Biochemist: The target is the ribosome assembly RNA-binding protein YhbY from Bacillota: MLNSKQRAALKSIASRMDAIFQIGKGGINENMCAAIADALEARELIKISVLDNSSEDVKEAARDMAAITDSEVVAVIGRKIILYKQAEKAENRRISLEI

The starting binder is a 126-residue nanobody: EVQLVESGGGLVQPGGSLRLSCAASGRTFRFLPLAWYRQAPGKGRELVAGISPSGNTKYADSVKGRFTISRDNAKNTLYLQMNSLRPEDTAVYYCAALPLKAWEYIFRSPENSGYWGQGTLVTVSS

Modelled complex:
């Protein structure tokens, strides 16, 4: 579980990142969940955008995606969700080693 | 959030059958691997059977050919059909909804992750 110093560091890193996933009109689906889980393993920290045309509540979507992927919600900022999970494979651990 | 409630446990004679059900709440149920675990008195929790979101199944060797796991995503329900029951099947049976990546490690004891029911007792005795 992240402490407040780690969370602040992750927020700072994420502020410079682009969203690499978008939740649109169709909402959350199985392929998206699998892709997000794979991205968390590869990158450890990702940003997701909940598009304006989505019926998804942003905070609810964040909670759901974190539960599905066993990740942590670093922040919900506007319609952006920031998720963090330490990579299982040591060769993928980069951000987790610096926080 | 997922809440899980098991039912269908009870006392049955060796060779008998039982069907366990696990009713779930929450909208993420259909995206998660699901599993039945069991714990006999004085022993650790062990996998009985698992089923992935896409329907792939895994079974402990001790139950293969006797037990069948299934899921009904429309009813948010997980099932375990238990046939040819033996006294060594006596245990508290737990329903679990696990994080996606836990499917790769489902035979390990994942007690620190996922959502778990409170269990239903199955007793197989003469």
């Amino acid at each position: 579980m992240l402490n407040s110093k780690q969370r602040a560091a992750l927020k700072s890193i994420a502020s410079r990142m682009d969203a690499i996933f978008q939740i649109g009109k169709g909402g959350i689906n199985e392929n998206m969940c699998a892709a997000i889980a794979d991205a968390l393993e590869a990158r450890e920290l990702i940003k997701i955008s909940v598009l304006d045309n989505s019926s998804e509540d942003v905070k609810e979507a964040a909670r759901d995606m974190a539960a599905i992927t066993d990740s942590e919600v670093v922040a919900v900022i506007g319609r952006k969700i920031i998720l963090y999970k330490q990579a299982e494979k040591a060769e993928n651990r980069r951000i987790s080693l610096e926080i | 959030e997922v809440q899980l409630v098991e039912s269908g446990g009870g006392l049955v004679q060796p060779g008998g059958s039982l069907r366990l059900s696990c009713a779930a709440s929450g909208r993420t149920f259909r995206f998660l691997p699901l599993a039945w675990y069991r714990q006999a008195p004085g022993k650790g929790r062990e996998l009985v059977a698992g089923i992935s979101p896409s329907g792939n199944t895994k079974y402990a060797d001790s139950v293969k050919g006797r037990f069948t796991i299934s899921r009904d995503n429309a009813k948010n329900t997980l099932y375990l059909q238990m046939n040819s029951l033996r006294p060594e099947d006596t245990a508290v049976y737990y329903c679990a909804a696990l994080p996606l990546k836990a499917w790769e490690y489902i035979f390990r004891s994942p007690e620190n992750s996922g959502y778990w029911g409170q269990g239903t007792l199955v007793t197989v005795s003469s």

Where do they meet?

Structural biologist: The nanobody's CDR1 and CDR3 loops sit against target helices and their adjoining loops. There the target offers nonpolar Ile28, Cys33, Ala34 and Ile68, along with acidic Glu30, Asp38, Glu56, Glu60, Asp64 and Asp70. Numbering is sequential along each chain, with no antibody scheme. All structures and binding effects here are computed, not measured.

Biochemist: Does Leu100Ala/Ser113Lys in the binder improve binding, or is it a liability?

Structural biologist: Neither; it's predicted to be neutral, so the starting design stays. Ala100 keeps the backbone hydrogen bond to target Ile68 but loses leucine's contact with Cys33 and Ala34. Lys113 gains a salt bridge to target Glu88, which may offset that loss.

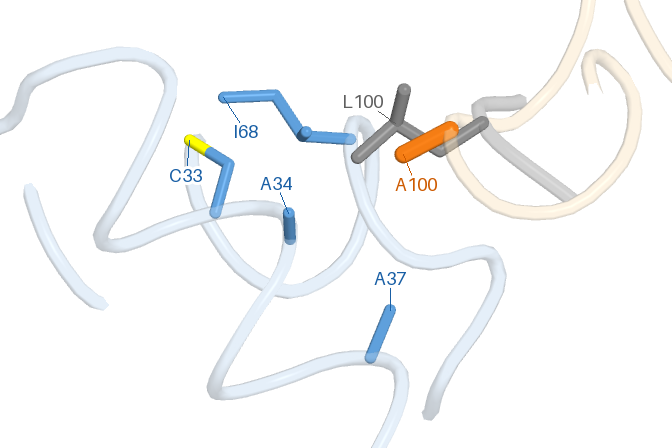
Leu100Ala beside target Cys33, Ala34, Ala37 and Ile68, with the old side chain gray, the new one orange and target residues blue. Only one of the repeated predictions is pictured each time, with dashes for its possible hydrogen bonds; only those that persist from model to model count as bonds in the text.

Biochemist: After Thr28Ile/Pro99Tyr, does the binder attach better?

Structural biologist: Yes, it's predicted to attach better, and becomes the best design so far. Binder Ile28 keeps threonine's contacts with target Asp64 and Ile68 and also reaches Ala67, whose backbone gains a hydrogen bond from binder Tyr115. Tyr99 rests against target Asp70, as proline does. The more hydrophobic isoleucine plausibly suits this surface, but either substitution could be responsible.

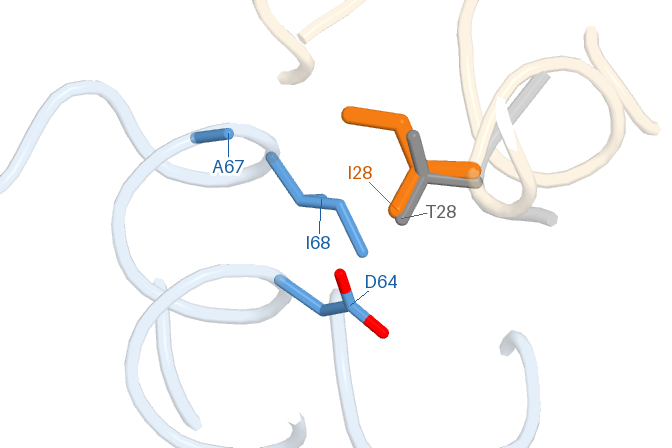
Thr28Ile beside target Asp64, Ala67 and Ile68.

Biochemist: Does the Phe31Gln/Tyr115Leu mutant represent an improvement?

Structural biologist: No, a large predicted regression. It removes the Phe31 ring from target Ile28, Asn29, Glu30, Cys33 and Ile68, and leucine cannot make Tyr115's hydrogen bond. The mutant cannot be placed reliably on the target, so its new contacts are unknown.

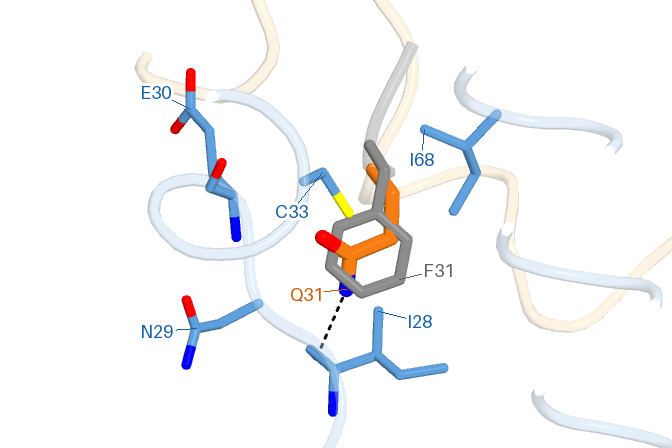
Phe31Gln with target Ile28, Asn29, Glu30, Cys33 and Ile68.

Biochemist: Is Tyr99Pro/Phe107Glu worth synthesizing for tighter binding?

Structural biologist: Yes, likely worth it: predicted binding improves, making this the best design so far. The restored Pro99 still meets target Asp70, while position 107 has no lasting target contact either way. Binder Ile28 and Tyr115 even lose their contacts with target Ala67, so the contacts don't readily explain the gain. Thr28Ile/Phe107Glu carries forward.

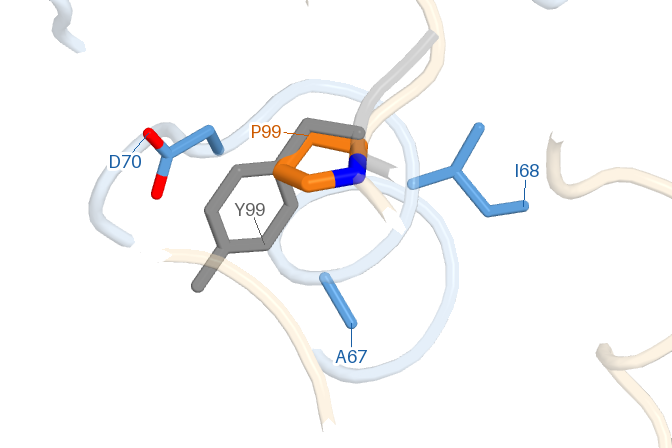
Tyr99Pro beside target Ala67, Ile68 and Asp70.

Biochemist: Does Phe31Tyr/Leu32Arg help, or is it a liability?

Structural biologist: It's a severe predicted liability, despite new polar contacts. Tyr31 hydrogen-bonds to the backbone of target Ile28. Arg32 keeps leucine's contact with target Ile68, bonds to the Ala67 and Ile68 backbone and pairs with Asp70. However, binder Arg27 loses target Glu60, and binder Ile28 loses Asp64. Stripping water from the new polar groups may also cost more than their bonds repay.

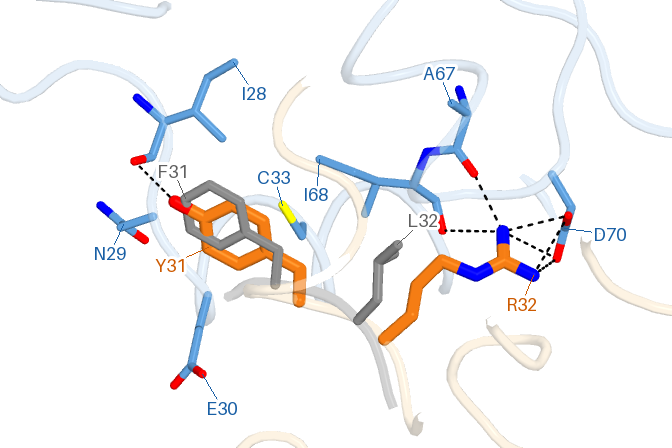
Phe31Tyr/Leu32Arg beside target Ile28, Ala67, Ile68 and Asp70.

Biochemist: With Leu100Ala alone, does the binder attach better than the best design so far?

Structural biologist: No, it's expected to attach less well. The backbone bond to target Ile68 survives, but the packing against Cys33 and Ala34 goes. With no second substitution involved, this suggests that leucine's reach matters.

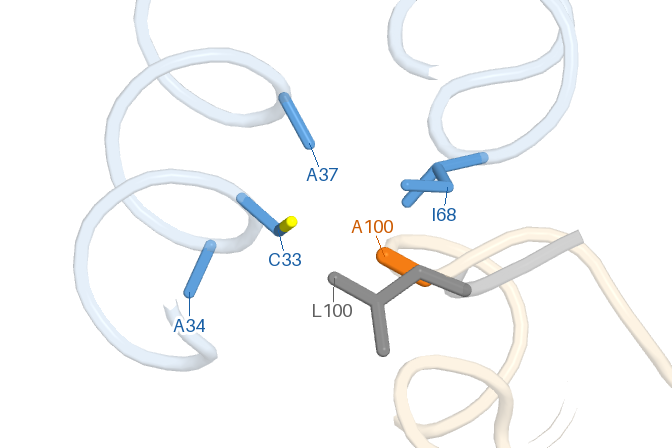
Leu100Ala beside target Cys33, Ala34, Ala37 and Ile68.

Biochemist: Is Ile28Tyr/Pro53Asp an improvement?

Structural biologist: No, a large computed regression. Tyr28 keeps target Asp64 but loses Ile68. In CDR2, Pro53 lies against target Glu30, and aspartate puts a negative charge beside that acid. Repulsion and lost nonpolar contact probably both contribute.

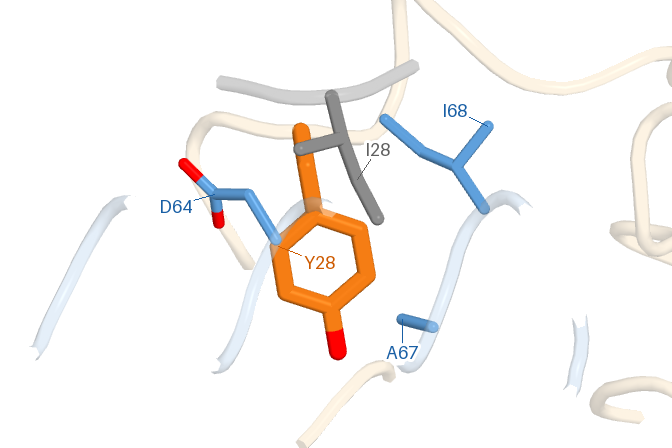
Binder Ile28Tyr beside target Asp64, Ala67 and Ile68.

Biochemist: Is Arg30Tyr/Phe31Leu worth making?

Structural biologist: No, it's predicted to bind worse. Position 30 only grazes target Ile28 with either side chain. Leu31 touches target Asn29, Glu30 and Ile68 but loses Ile28 and Cys33, suggesting that leucine cannot span the patch the ring covers.

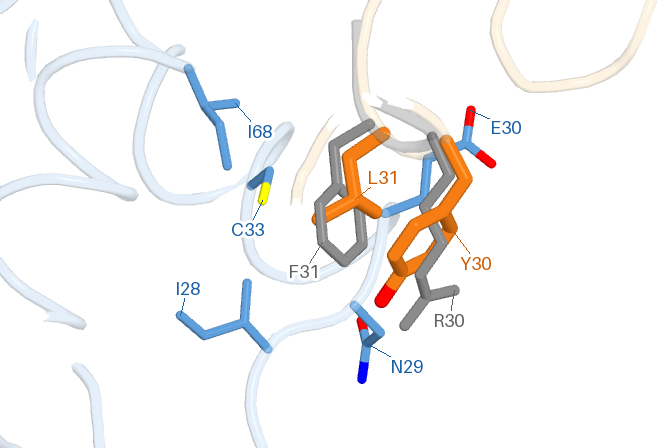
Arg30Tyr/Phe31Leu beside target Ile28, Asn29, Glu30, Cys33 and Ile68.

Biochemist: Does Arg27Lys/Ile28Met improve binding, or hurt it?

Structural biologist: It hurts predicted binding. Arg27 forms salt bridges with target Glu56, Glu60 and Asp64, whereas Lys27 merely leans on Glu60. Met28 keeps isoleucine's contacts and adds target Ala67. That points toward the lysine, whose single amine cannot spread across several acids as arginine's broad guanidinium can, though the pair doesn't isolate it.

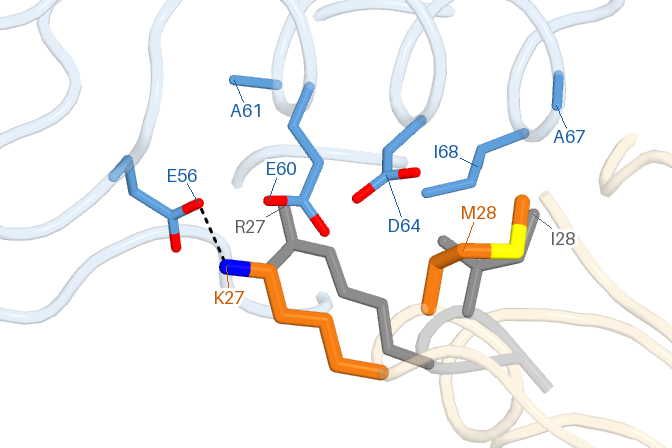
Arg27Lys/Ile28Met beside target Glu56, Glu60, Asp64, Ala67 and Ile68.

Biochemist: After Pro53Ser/Lys101Gly, does it attach better?

Structural biologist: No, modelled attachment weakens. Glycine gives up Lys101's salt bridge to target Asp38 and its contact with Ala37, and may loosen the loop. Ser53 only brushes target Glu30, where proline makes fuller contact.

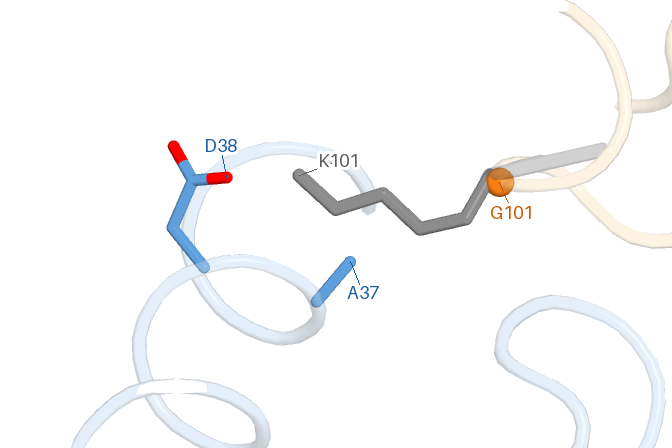
Lys101Gly beside target Ala37 and Asp38.

Biochemist: Does Pro53Ser/Leu100Phe represent an improvement?

Structural biologist: No; predicted binding is neither better nor worse, so it isn't kept. Ser53 hydrogen-bonds to target Glu30, and Phe100 retains leucine's contacts while adding packing against Glu30 and Ile68. A larger hydrophobic residue seems tolerated here. So does Ser53, which hints that Lys101Gly is the costly half of the previous mutant.

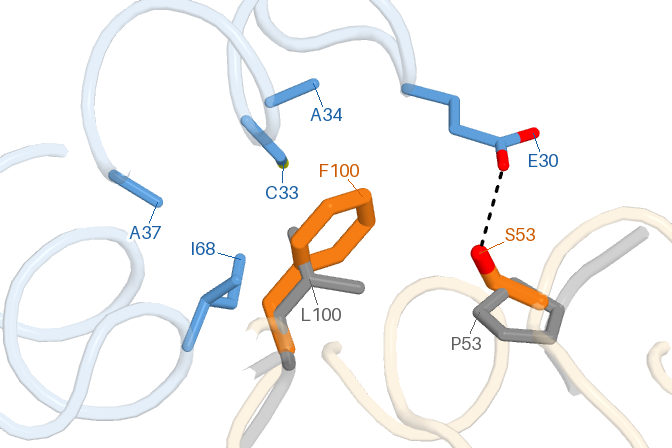
Pro53Ser/Leu100Phe beside target Glu30, Cys33, Ala34 and Ile68.

Biochemist: Is Phe31Glu worth synthesizing?

Structural biologist: No, it's predicted to bind far worse, with no reliable bound arrangement. This single substitution isolates position 31. It probably fails by removing the ring from target Ile28, Cys33 and Ile68 while bringing a negative charge to an already acidic site.

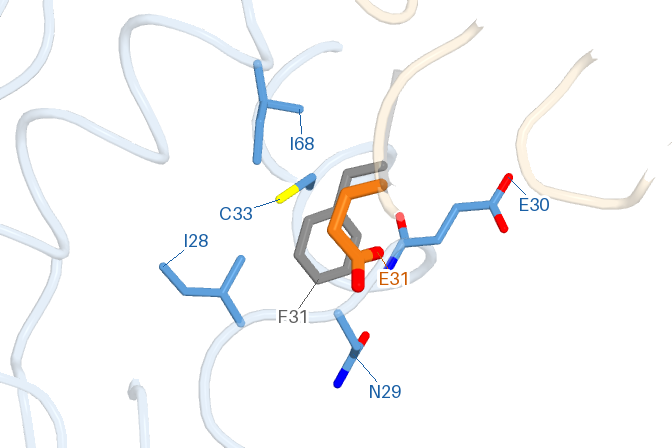
Phe31Glu with target Ile28, Asn29, Glu30, Cys33 and Ile68.

Biochemist: Is Leu32Tyr/Leu100His a help or a liability?

Structural biologist: A major liability in the prediction. Tyr32 still touches target Ile68, and His100 gains a hydrogen bond to target Glu30 but loses Cys33. The unchanged binder Phe31 also loses Cys33 and Ile68, so the new rings may disturb how it sits.

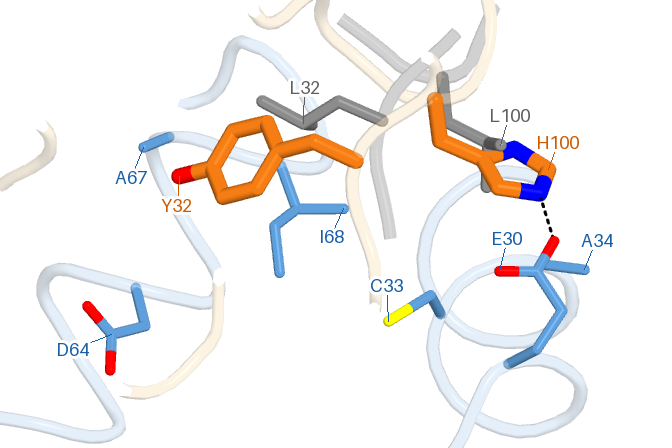
Leu32Tyr/Leu100His beside target Glu30, Cys33, Ala34 and Ile68.

Biochemist: Does the binder attach better after Ser113Leu?

Structural biologist: Yes, it's predicted to, and this becomes the best design so far. Serine and leucine both just skim target Asp70, so although the gain belongs to this substitution, the contacts don't explain it.

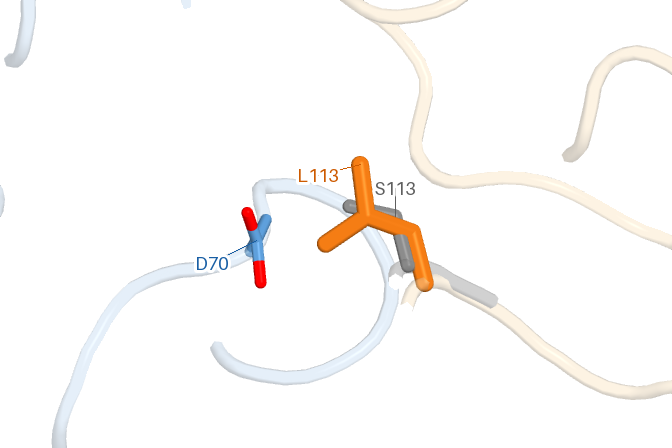
Ser113Leu beside target Asp70.

Biochemist: Is Ile28Val/Phe31His an improvement on that?

Structural biologist: No, a steep predicted regression. Val28 retains target Asp64 and Ile68. His31 keeps target Ile28 and Ile68 but loses Asn29, Glu30 and Cys33, suggesting that a smaller, more polar ring is a poor stand-in for phenylalanine.

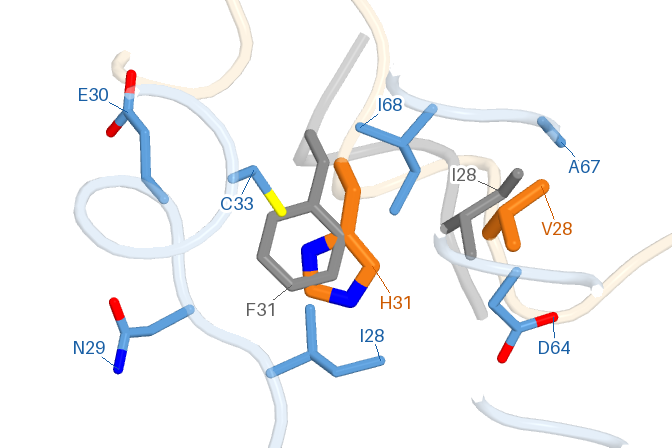
Binder Ile28Val/Phe31His beside target Ile28, Cys33, Asp64 and Ile68.

Biochemist: Is Phe31Ile/Lys101Val worth making for tighter binding?

Structural biologist: No, it's expected to bind far worse. Ile31 loses target Cys33, while Val101 forfeits the salt bridge to target Asp38 and scarcely reaches Ala37 and Lys85. Both losses may matter.

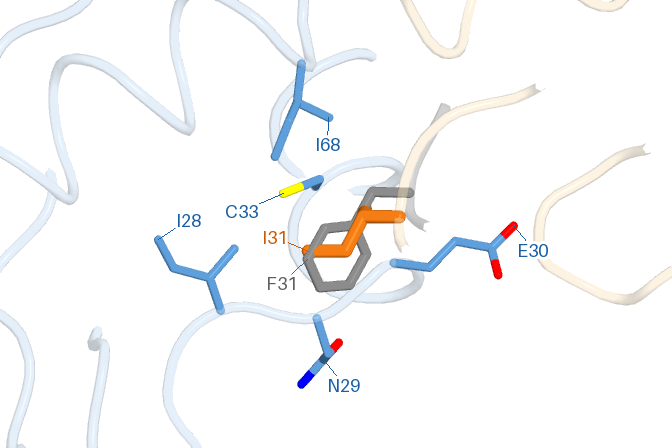
Phe31Ile beside target Ile28, Asn29, Glu30, Cys33 and Ile68.

Biochemist: Which design comes out best overall?

Structural biologist: Thr28Ile/Phe107Glu/Ser113Leu. It's predicted to bind far better than the start, with moderate confidence in the modelled interface. Its sequence is: EVQLVESGGGLVQPGGSLRLSCAASGRIFRFLPLAWYRQAPGKGRELVAGISPSGNTKYADSVKGRFTISRDNAKNTLYLQMNSLRPEDTAVYYCAALPLKAWEYIERSPENLGYWGQGTLVTVSS

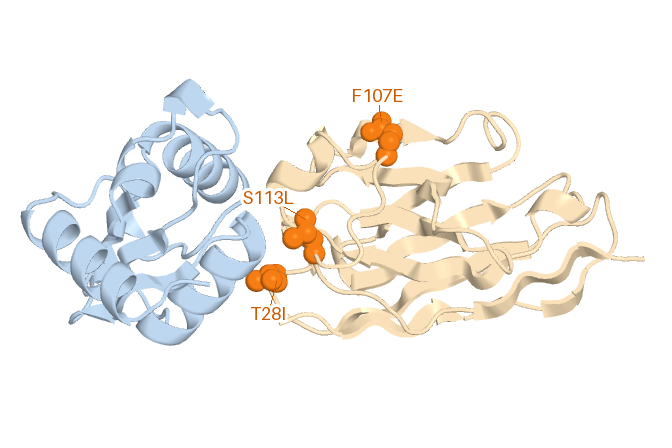
The final complex, with the target pale blue, the binder pale orange and the Thr28Ile/Phe107Glu/Ser113Leu side chains as orange spheres.

Biochemist: What does this target want from a binder?

Structural biologist: The predictions favor a hydrophobic center flanked by positive charges. Binder Phe31 covers the patch formed by target Ile28, Cys33 and Ile68, and every mutant replacing it fares worse, though most carry a second substitution. Binder Ile28 and Leu32 add nonpolar contact with target Ile68. Position 100 bonds to that residue's backbone and favors a sizable hydrophobic side chain, leucine or apparently phenylalanine, against target Cys33 and Ala34.

On the flanks, they favor Arg27 for target Glu56, Glu60 and Asp64, and Lys101 for target Asp38. Binder Leu113, and Glu107 together with Pro99, are favored for reasons the contacts leave open. The predictions argue against acids facing the Glu30 region, polar groups in the hydrophobic center and giving up the flanking salt bridges. Extra hydrogen bonds alone are no sign of tighter predicted binding.